Student: The target is the tellurite resistance protein TehB from Bacillota: MRLYVFSEKYDLIIAHGILQFIKKNDRDKFIKYMKANTKHSGYNVIAVFTDTIELPKDLEKHLIGIFKEEEIKSYYDDWEIEMFESYIFEDEHENGLRHSHAINKIVARKI

The starting binder is: NKNKRLKIKMVISDEEFEELAKEFGAEQVDDKNRVFDLDEKSARKFIKILKKRLKKESKGSLFAFELRVIIKIAEDFLNQ

A model of the two together, with the target as the first chain:
């Protein structure tokens, strides 16, 4: 019996502020899944936390898949990188505690 | 081509994206995934919603970054 598997493909897949909370092996697989399910000329848009600055102590144990600076870019060597930005921002938690985070943002286009 | 579709998948959205997806009426595929399947008319509607939401955001927020990129991609889709 021949079985054909159809997968739905997207013009755009977004993963915002989530991959750093997933252990490395699982986030690597997830990025491969995202790339495979993107149409030619389609995009992946990703924002991740990096370890460029000291991790907030109350989040450190949850950042089990934290990225190195530019590591996310290395997953897209075979795509066209339309934008890459690295910066620091501050967010505020429910208890009023402020955290500083180092961020990598990437917009990559499948060629 | 008149029949072109813009297909977008948002993976593990935060509360802000969840509210945006609800306002537009995006299909919830599972607890982590939201799917948008847009023709030209609905893409124009989507851009309007995104721009309205962007006006409320601080310039440097991560959410504002994603909104600007989605808007650009949707505008590029309309100009094909």
């Amino acid at each position: 019996m021949r079985l054909y598997v159809f997968s739905e493909k997207y013009d755009l897949i977004i993963a915002h502020g989530i991959l750093q909370f997933i252990k490395k092996n699982d986030r690597d697989k997830f990025i491969k899944y995202m790339k495979a399910n993107t149409k030619h000329s389609g995009y992946n848009v990703i924002a991740v936390f990096t370890d460029t600055i000291e991790l907030p102590k109350d989040l450190e144990k949850h950042l089990i898949g934290i990225f190195k600076e530019e590591e996310i870019k290395s997953y897209y060597d075979d795509w066209e990188i339309e934008m890459f930005e690295s910066y620091i921002f501050e967010d505020e938690h429910e208890n009023g505690l402020r955290h500083s985070h180092a961020i990598n943002k990437i917009v990559a286009r499948k060629i | 081509n008149k029949n072109k579709r813009l297909k977008i998948k948002m993976v593990i959205s935060d509360e802000e994206f969840e509210e945006l997806a609800k306002e537009f009426g995006a299909e919830q595929v599972d607890d982590k995934n939201r799917v948008f399947d847009l023709d030209e008319k609905s893409a124009r509607k989507f851009i309007k919603i995104l721009k309205k939401r962007l006006k409320k955001e601080s310039k440097g927020s991560l959410f504002a970054f994603e909104l600007r990129v989605i808007i650009k991609i949707a505008e590029d889709f309309l100009n094909q």

Tutor: All the structures and binding outcomes here are computational estimates, with no measurements behind them.

Student: What happens with the binder replacements I8T, K9R and L62F?

Tutor: I8 touches target L12, K9 lies against target Y10, and L62 meets target H16, F89 and K105. The mutant is expected to reduce affinity, so the starting binder remains the reference, our best design so far. R9 adds hydrogen bonds and F62 reaches target A47, F49 and I103, but leaves K105. Polar T8 may be a poor partner for target L12, though no replacement is isolated.

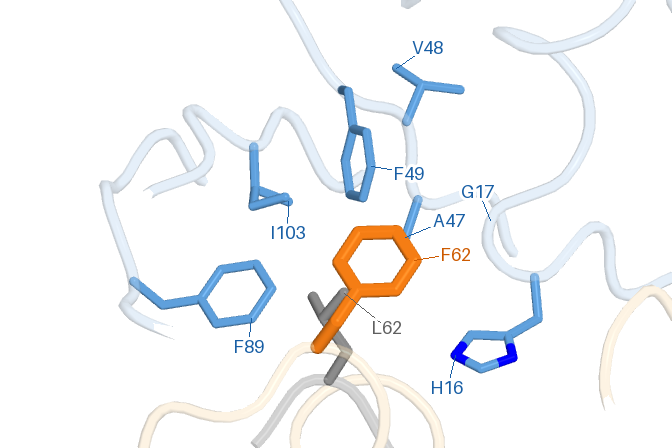
Binder L62F is shown near target H16, A47, F49, F89 and I103, with the old side chain gray, the new one orange and target residues blue. These views use one predicted model apiece and draw its polar contacts as dashes; some don't hold up in repeat predictions, and the text doesn't count them.

Student: What about L6G, F63Y and F65Y?

Tutor: L6 rests against target D11, F63 grazes target H16, and F65 contacts target M83 and K105. This is computed to be strongly unfavorable. G6 and Y63 hardly reach the target, and Y65 keeps only target M83. Flexible glycine may also loosen the binder's first strand, which pairs with a target strand.

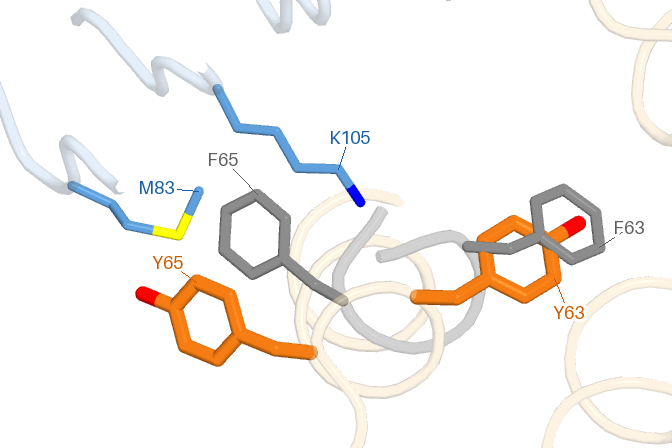
Binder F65Y and F63Y appear with target M83 and K105, the old binder overlaid on the new pose.

Student: And I73V with D76F?

Tutor: In the binder's third helix, I73 touches target L12 and Y43, while D76 has no stable contact. Affinity is expected to fall. V73 keeps the same partners and F76 finds none. Smaller valine may pack less fully, or an exposed phenylalanine may be costly.

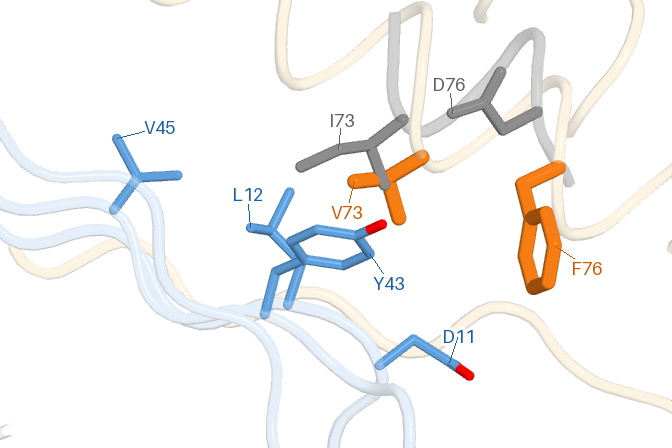
Binder I73V and D76F are shown with target L12, Y43 and V45.

Student: How do L6Q and G60L fare?

Tutor: L6 contacts target D11, and loop residue G60 skims target Y87 and F89. The pair is computed to be unfavorable. Q6 still meets target D11, while L60 has no lasting partner. The contacts explain little, though the loop may need glycine's flexibility.

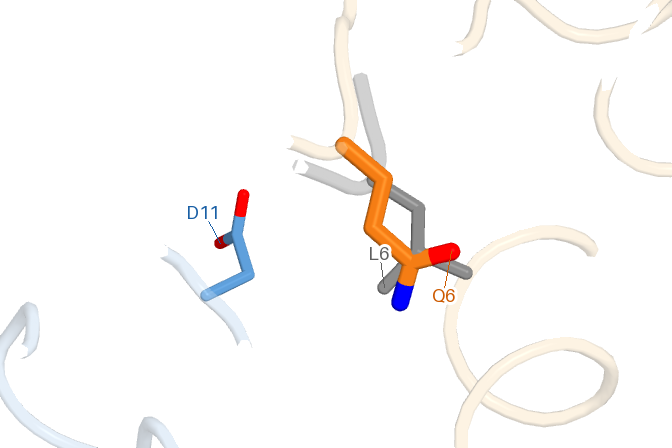
Binder L6Q is shown beside target D11.

Student: What comes of R5W, K9F and I73K?

Tutor: R5 brushes target D11 and K39, K9 contacts target Y10, and I73 meets target L12 and Y43. Predicted affinity is about the same, and the reference stays. F9 lies among target Y4, F6 and Y10, while K73 keeps its neighbors and adds a salt bridge to target E82. Binder F17 loses target H16, so gains and losses may cancel.

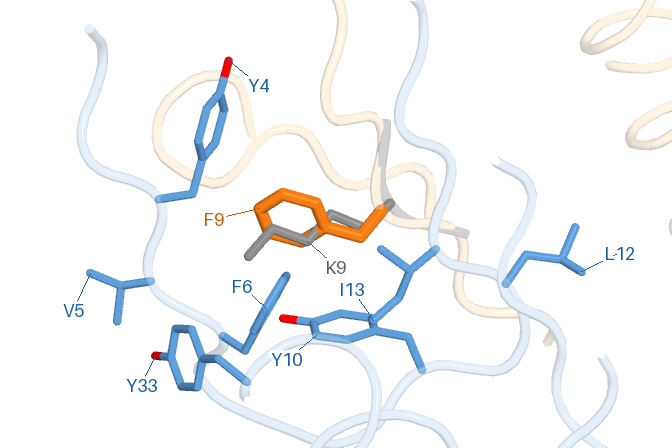
Binder K9F appears with target Y4, F6 and Y10.

Student: What about I12F with I73W?

Tutor: Loop residue I12 lightly touches target H16 and I18, and I73 sits against target L12 and Y43. This mutant is expected to reduce affinity sharply. No reliable bound arrangement emerges, so new contacts are unknown. Either ring might be too bulky for its site.

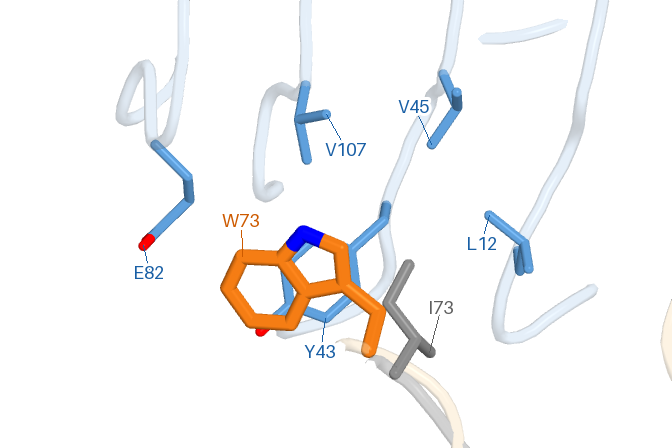
Binder I73W is overlaid on the earlier design's pose, near target L12, Y43 and E82.

Student: And K9M with F65Y?

Tutor: K9 lies along target Y10, and F65 against target M83 and K105. The result is computed to be neutral, and neither is kept. M9 adds target I13 and retains the backbone hydrogen bonds, while Y65 holds both partners. This suggests that F65Y alone does not explain the earlier large loss alongside L6G and F63Y.

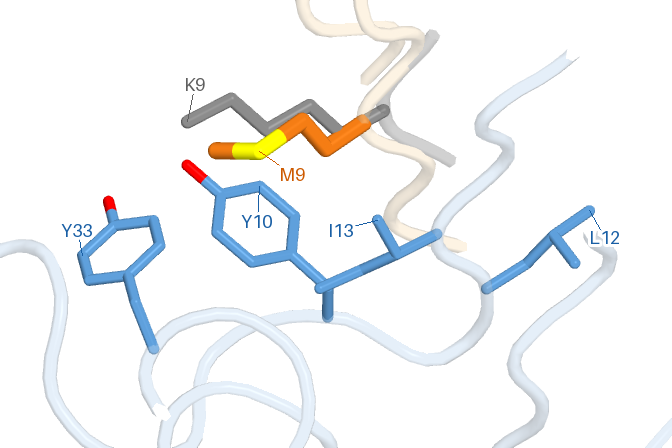
Binder K9M is shown with target Y10, L12 and I13.

Student: What do M10Q and D14H do?

Tutor: M10 contacts target I14 from the first strand, and D14 only grazes target H16. Together they are computed to be unfavorable. Binder H14 hydrogen bonds to target H16, but Q10 scarcely reaches target I14. Losing hydrophobic contact there plausibly outweighs the new bond.

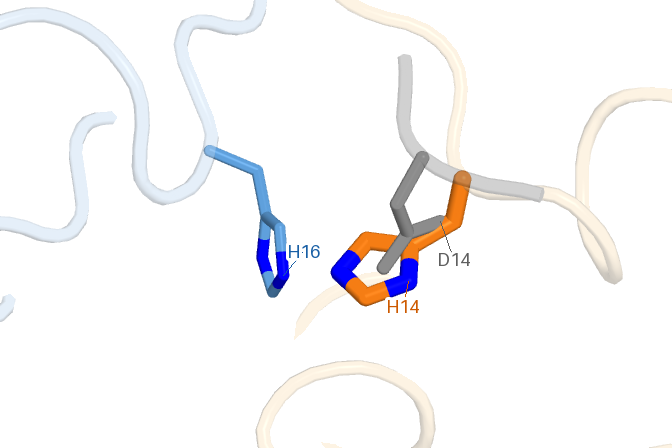
Binder D14H appears beside target H16.

Student: What about E57L alone?

Tutor: E57 sits in a loop with no consistent target contact. The replacement is expected to enhance affinity, and this mutant becomes the reference. L57 has no steady partner either, but binder K9 gains target I13, F65 gains target V107, and the L62 backbone hydrogen bonds to target K105. Any benefit seems indirect, perhaps through how the loop positions the third helix.

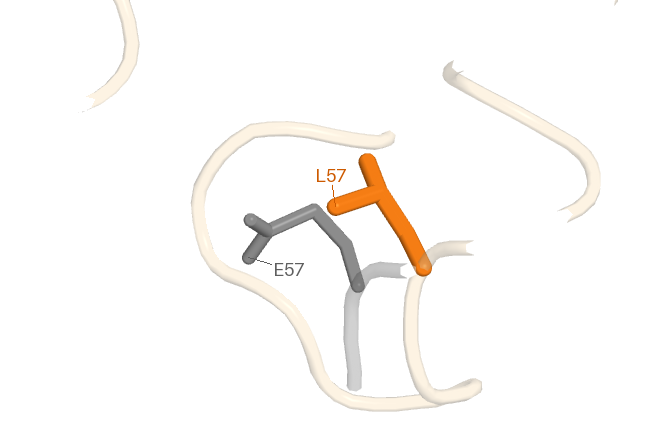
Binder E57L is shown with no target residue close enough to draw.

Student: With L57 in place, how does L6P fare?

Tutor: L6 touches target D11 at the start of the pairing strand. Proline is computed to be highly unfavorable, and the complex cannot be placed with confidence. It lacks an amide hydrogen and restricts the backbone, so it probably distorts that strand.

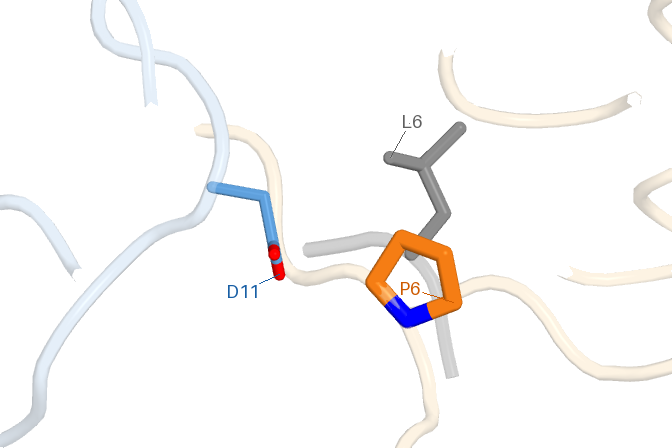
Binder L6P is shown near target D11.

Student: And D14I?

Tutor: D14, in the first helix, has no stable target partner in this reference. Affinity is expected to stay about level, so aspartate remains. The isoleucine reaches target H16, but that contact apparently adds little.

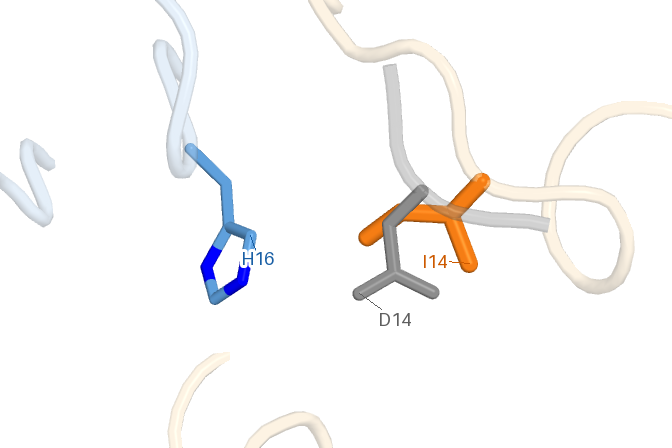
Binder D14I appears next to target H16.

Student: What happens with L6Y and V69Y?

Tutor: L6 meets target D11, and V69 meets target V107. The pair is expected to reduce affinity. Both tyrosines keep those partners, and binder F65 gains target V45, so the contacts give no clear cause. A large ring may fit poorly where the helix lies against the target sheet.

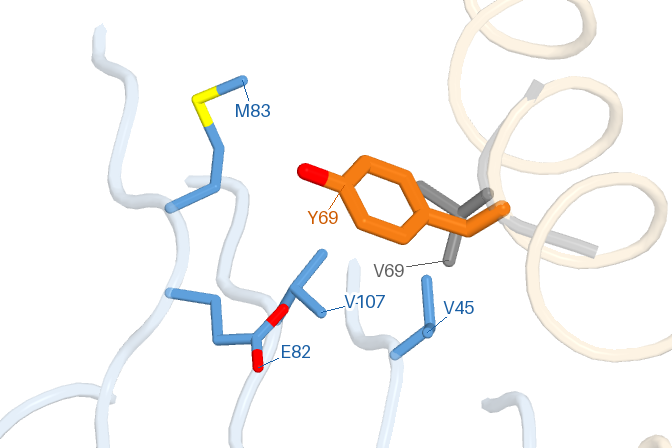
Binder V69Y is shown with target V45, E82, M83 and V107.

Student: What about I73F by itself?

Tutor: I73 nestles against target L12 and Y43. Phenylalanine is computed to be unfavorable. It retains both, but binder M10 loses target I14, V69 loses target V107, and E66 loses its salt bridge to target K105. The rigid ring may nudge the binder out of position.

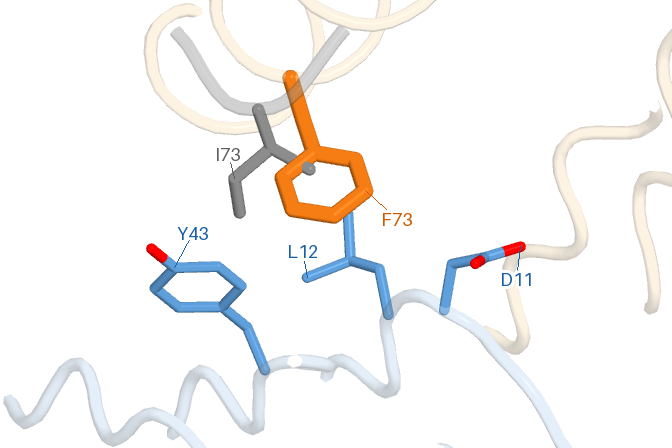
Binder I73F appears with target D11, L12 and Y43.

Student: And E66Y?

Tutor: E66, on the third helix, hydrogen bonds to target H16 and pairs with the charge of target K105. The replacement is computed to be neutral and is not kept. Y66 still bonds to target H16, touches target I14 and V45, and bonds to the backbone of target A47. Those gains may merely offset the lost salt bridge and other contacts.

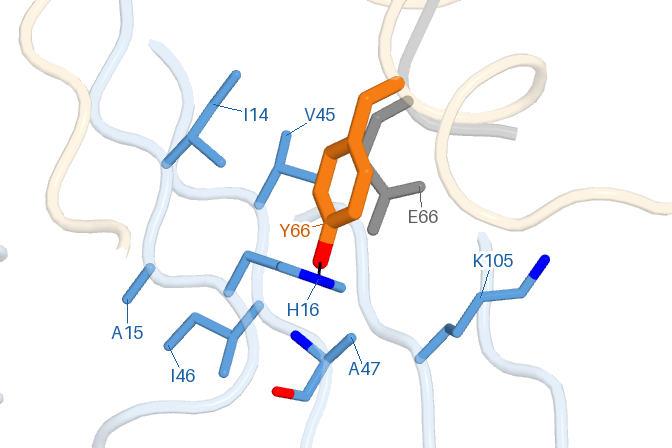
Binder E66Y is shown among target I14, H16, V45, A47 and K105.

Student: How do N33M, L62D and E66Q turn out?

Tutor: N33 has no regular partner, L62 contacts target F89 and K105, and E66 engages target H16 and K105. This combination is expected to reduce affinity. M33 reaches target F30, and D62 bonds to target Y87 and forms a salt bridge with K105, while Q66 merely touches target H16. A charge at 62 may suit its partly hydrophobic surroundings poorly, or the bonds lost at 66 may matter.

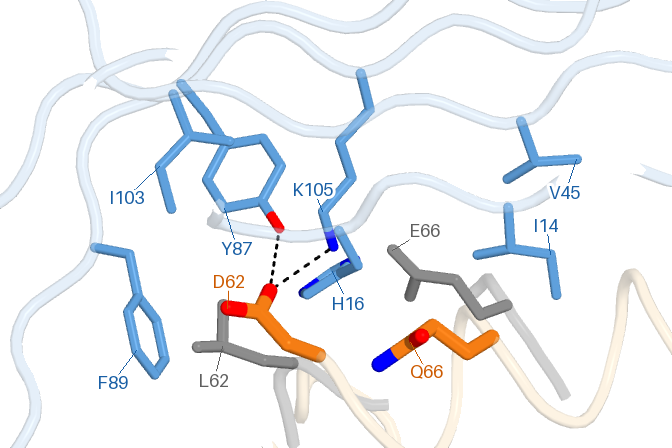
Binder L62D and E66Q appear with target H16, Y87, F89 and K105.

Student: What about M10Q with D30V?

Tutor: M10 leans on target I14, while loop residue D30 lacks a steady contact. The mutant is computed to be very unfavorable. Q10 still touches target I14 and V30 gains no partner, but binder V11 and K32 lose target I18. Both mutants containing M10Q fare poorly, hinting that this position prefers a nonpolar side chain, though neither isolates it.

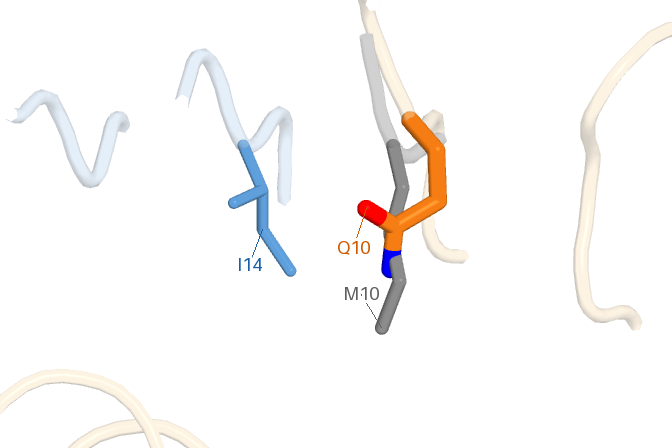
Binder M10Q is shown beside target I14.

Student: And E66H with I73K?

Tutor: E66 interacts with target H16 and K105, and I73 with target L12 and Y43. This pair is expected to enhance affinity, and both join L57 in the reference. H66 gives up the salt bridge but keeps a hydrogen bond to target H16 and adds target I14, V45 and I46. K73 preserves its contacts and forms a salt bridge with target E82. Lysine's flexible stem probably stands in for isoleucine while its tip reaches the acid. Since I73K also appears in a neutral mutant, the credit cannot be assigned to either alone.

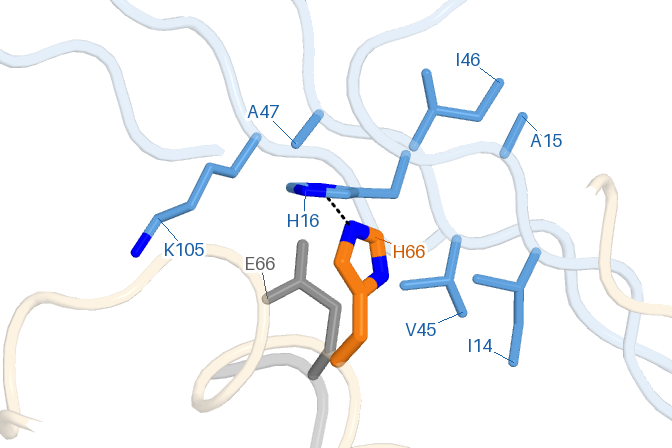
Binder E66H appears with target I14, H16, V45 and I46.

Student: What do V11Y, F63L and F65W do?

Tutor: V11 pairs with the backbone of target I14 and touches target A15, I18 and F30. F63 skims target H16, and F65 covers target V45, M83, K105 and V107. The mutant is computed to be favorable and becomes the reference. Y11 adds contacts with target I13 and M34 and extends the backbone pairing to target H16. L63 settles against that histidine, and W65 adds target I46 and A47. Fuller coverage of hydrophobic surface likely helps, though the individual contributions are unresolved.

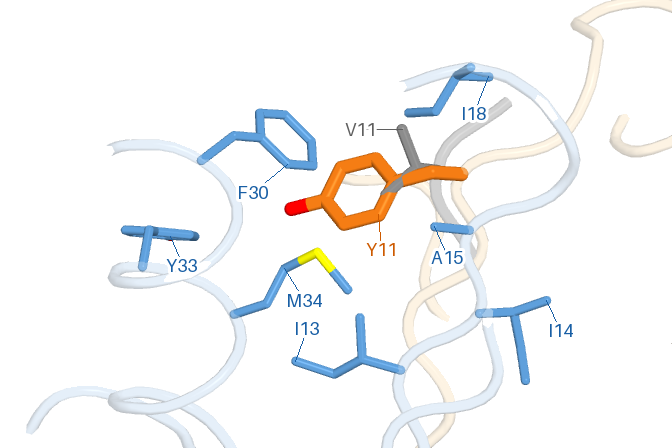
Binder V11Y is shown among target I13, I14, I18, F30 and M34.

Student: Which design is best overall?

Tutor: That last mutant, carrying V11Y, E57L, F63L, F65W, E66H and I73K, is expected to enhance affinity greatly over the start, and its interface is confidently predicted. Its sequence is: NKNKRLKIKMYISDEEFEELAKEFGAEQVDDKNRVFDLDEKSARKFIKILKKRLKKLSKGSLLAWHLRVIIKKAEDFLNQ

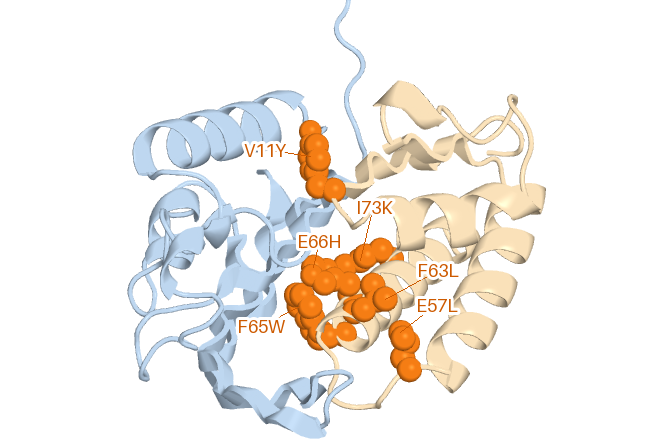
The final complex shows the target in pale blue and the binder in pale orange, with side chains that differ from the start as orange spheres.

Student: So what does this target want from a binder?

Tutor: The predictions favor a strand and a helix working together. Binder positions 7, 9 and 11 pair with the target backbone between D11 and H16. Position 9 appears tolerant, while tyrosine at 11 reaches the hydrophobic patch around target F30 and M34.

On the helix, they favor leucines at 62 and 63, a broad aromatic at 65 over target V45, M83 and V107, and a ring at 66 that both packs and hydrogen bonds to target H16. Aliphatic residues at 69 and 70 cover target V107 and I14, and lysine at 73 reaches target E82. Leucine at loop position 57 seems to help indirectly.

They disfavor proline at 6 and phenylalanine at 73. With less certainty, because the evidence comes from combined replacements, they also argue against glycine at 6, polar residues at 8 and 10, aspartate at 62, tyrosine at 69 and tryptophan at 73.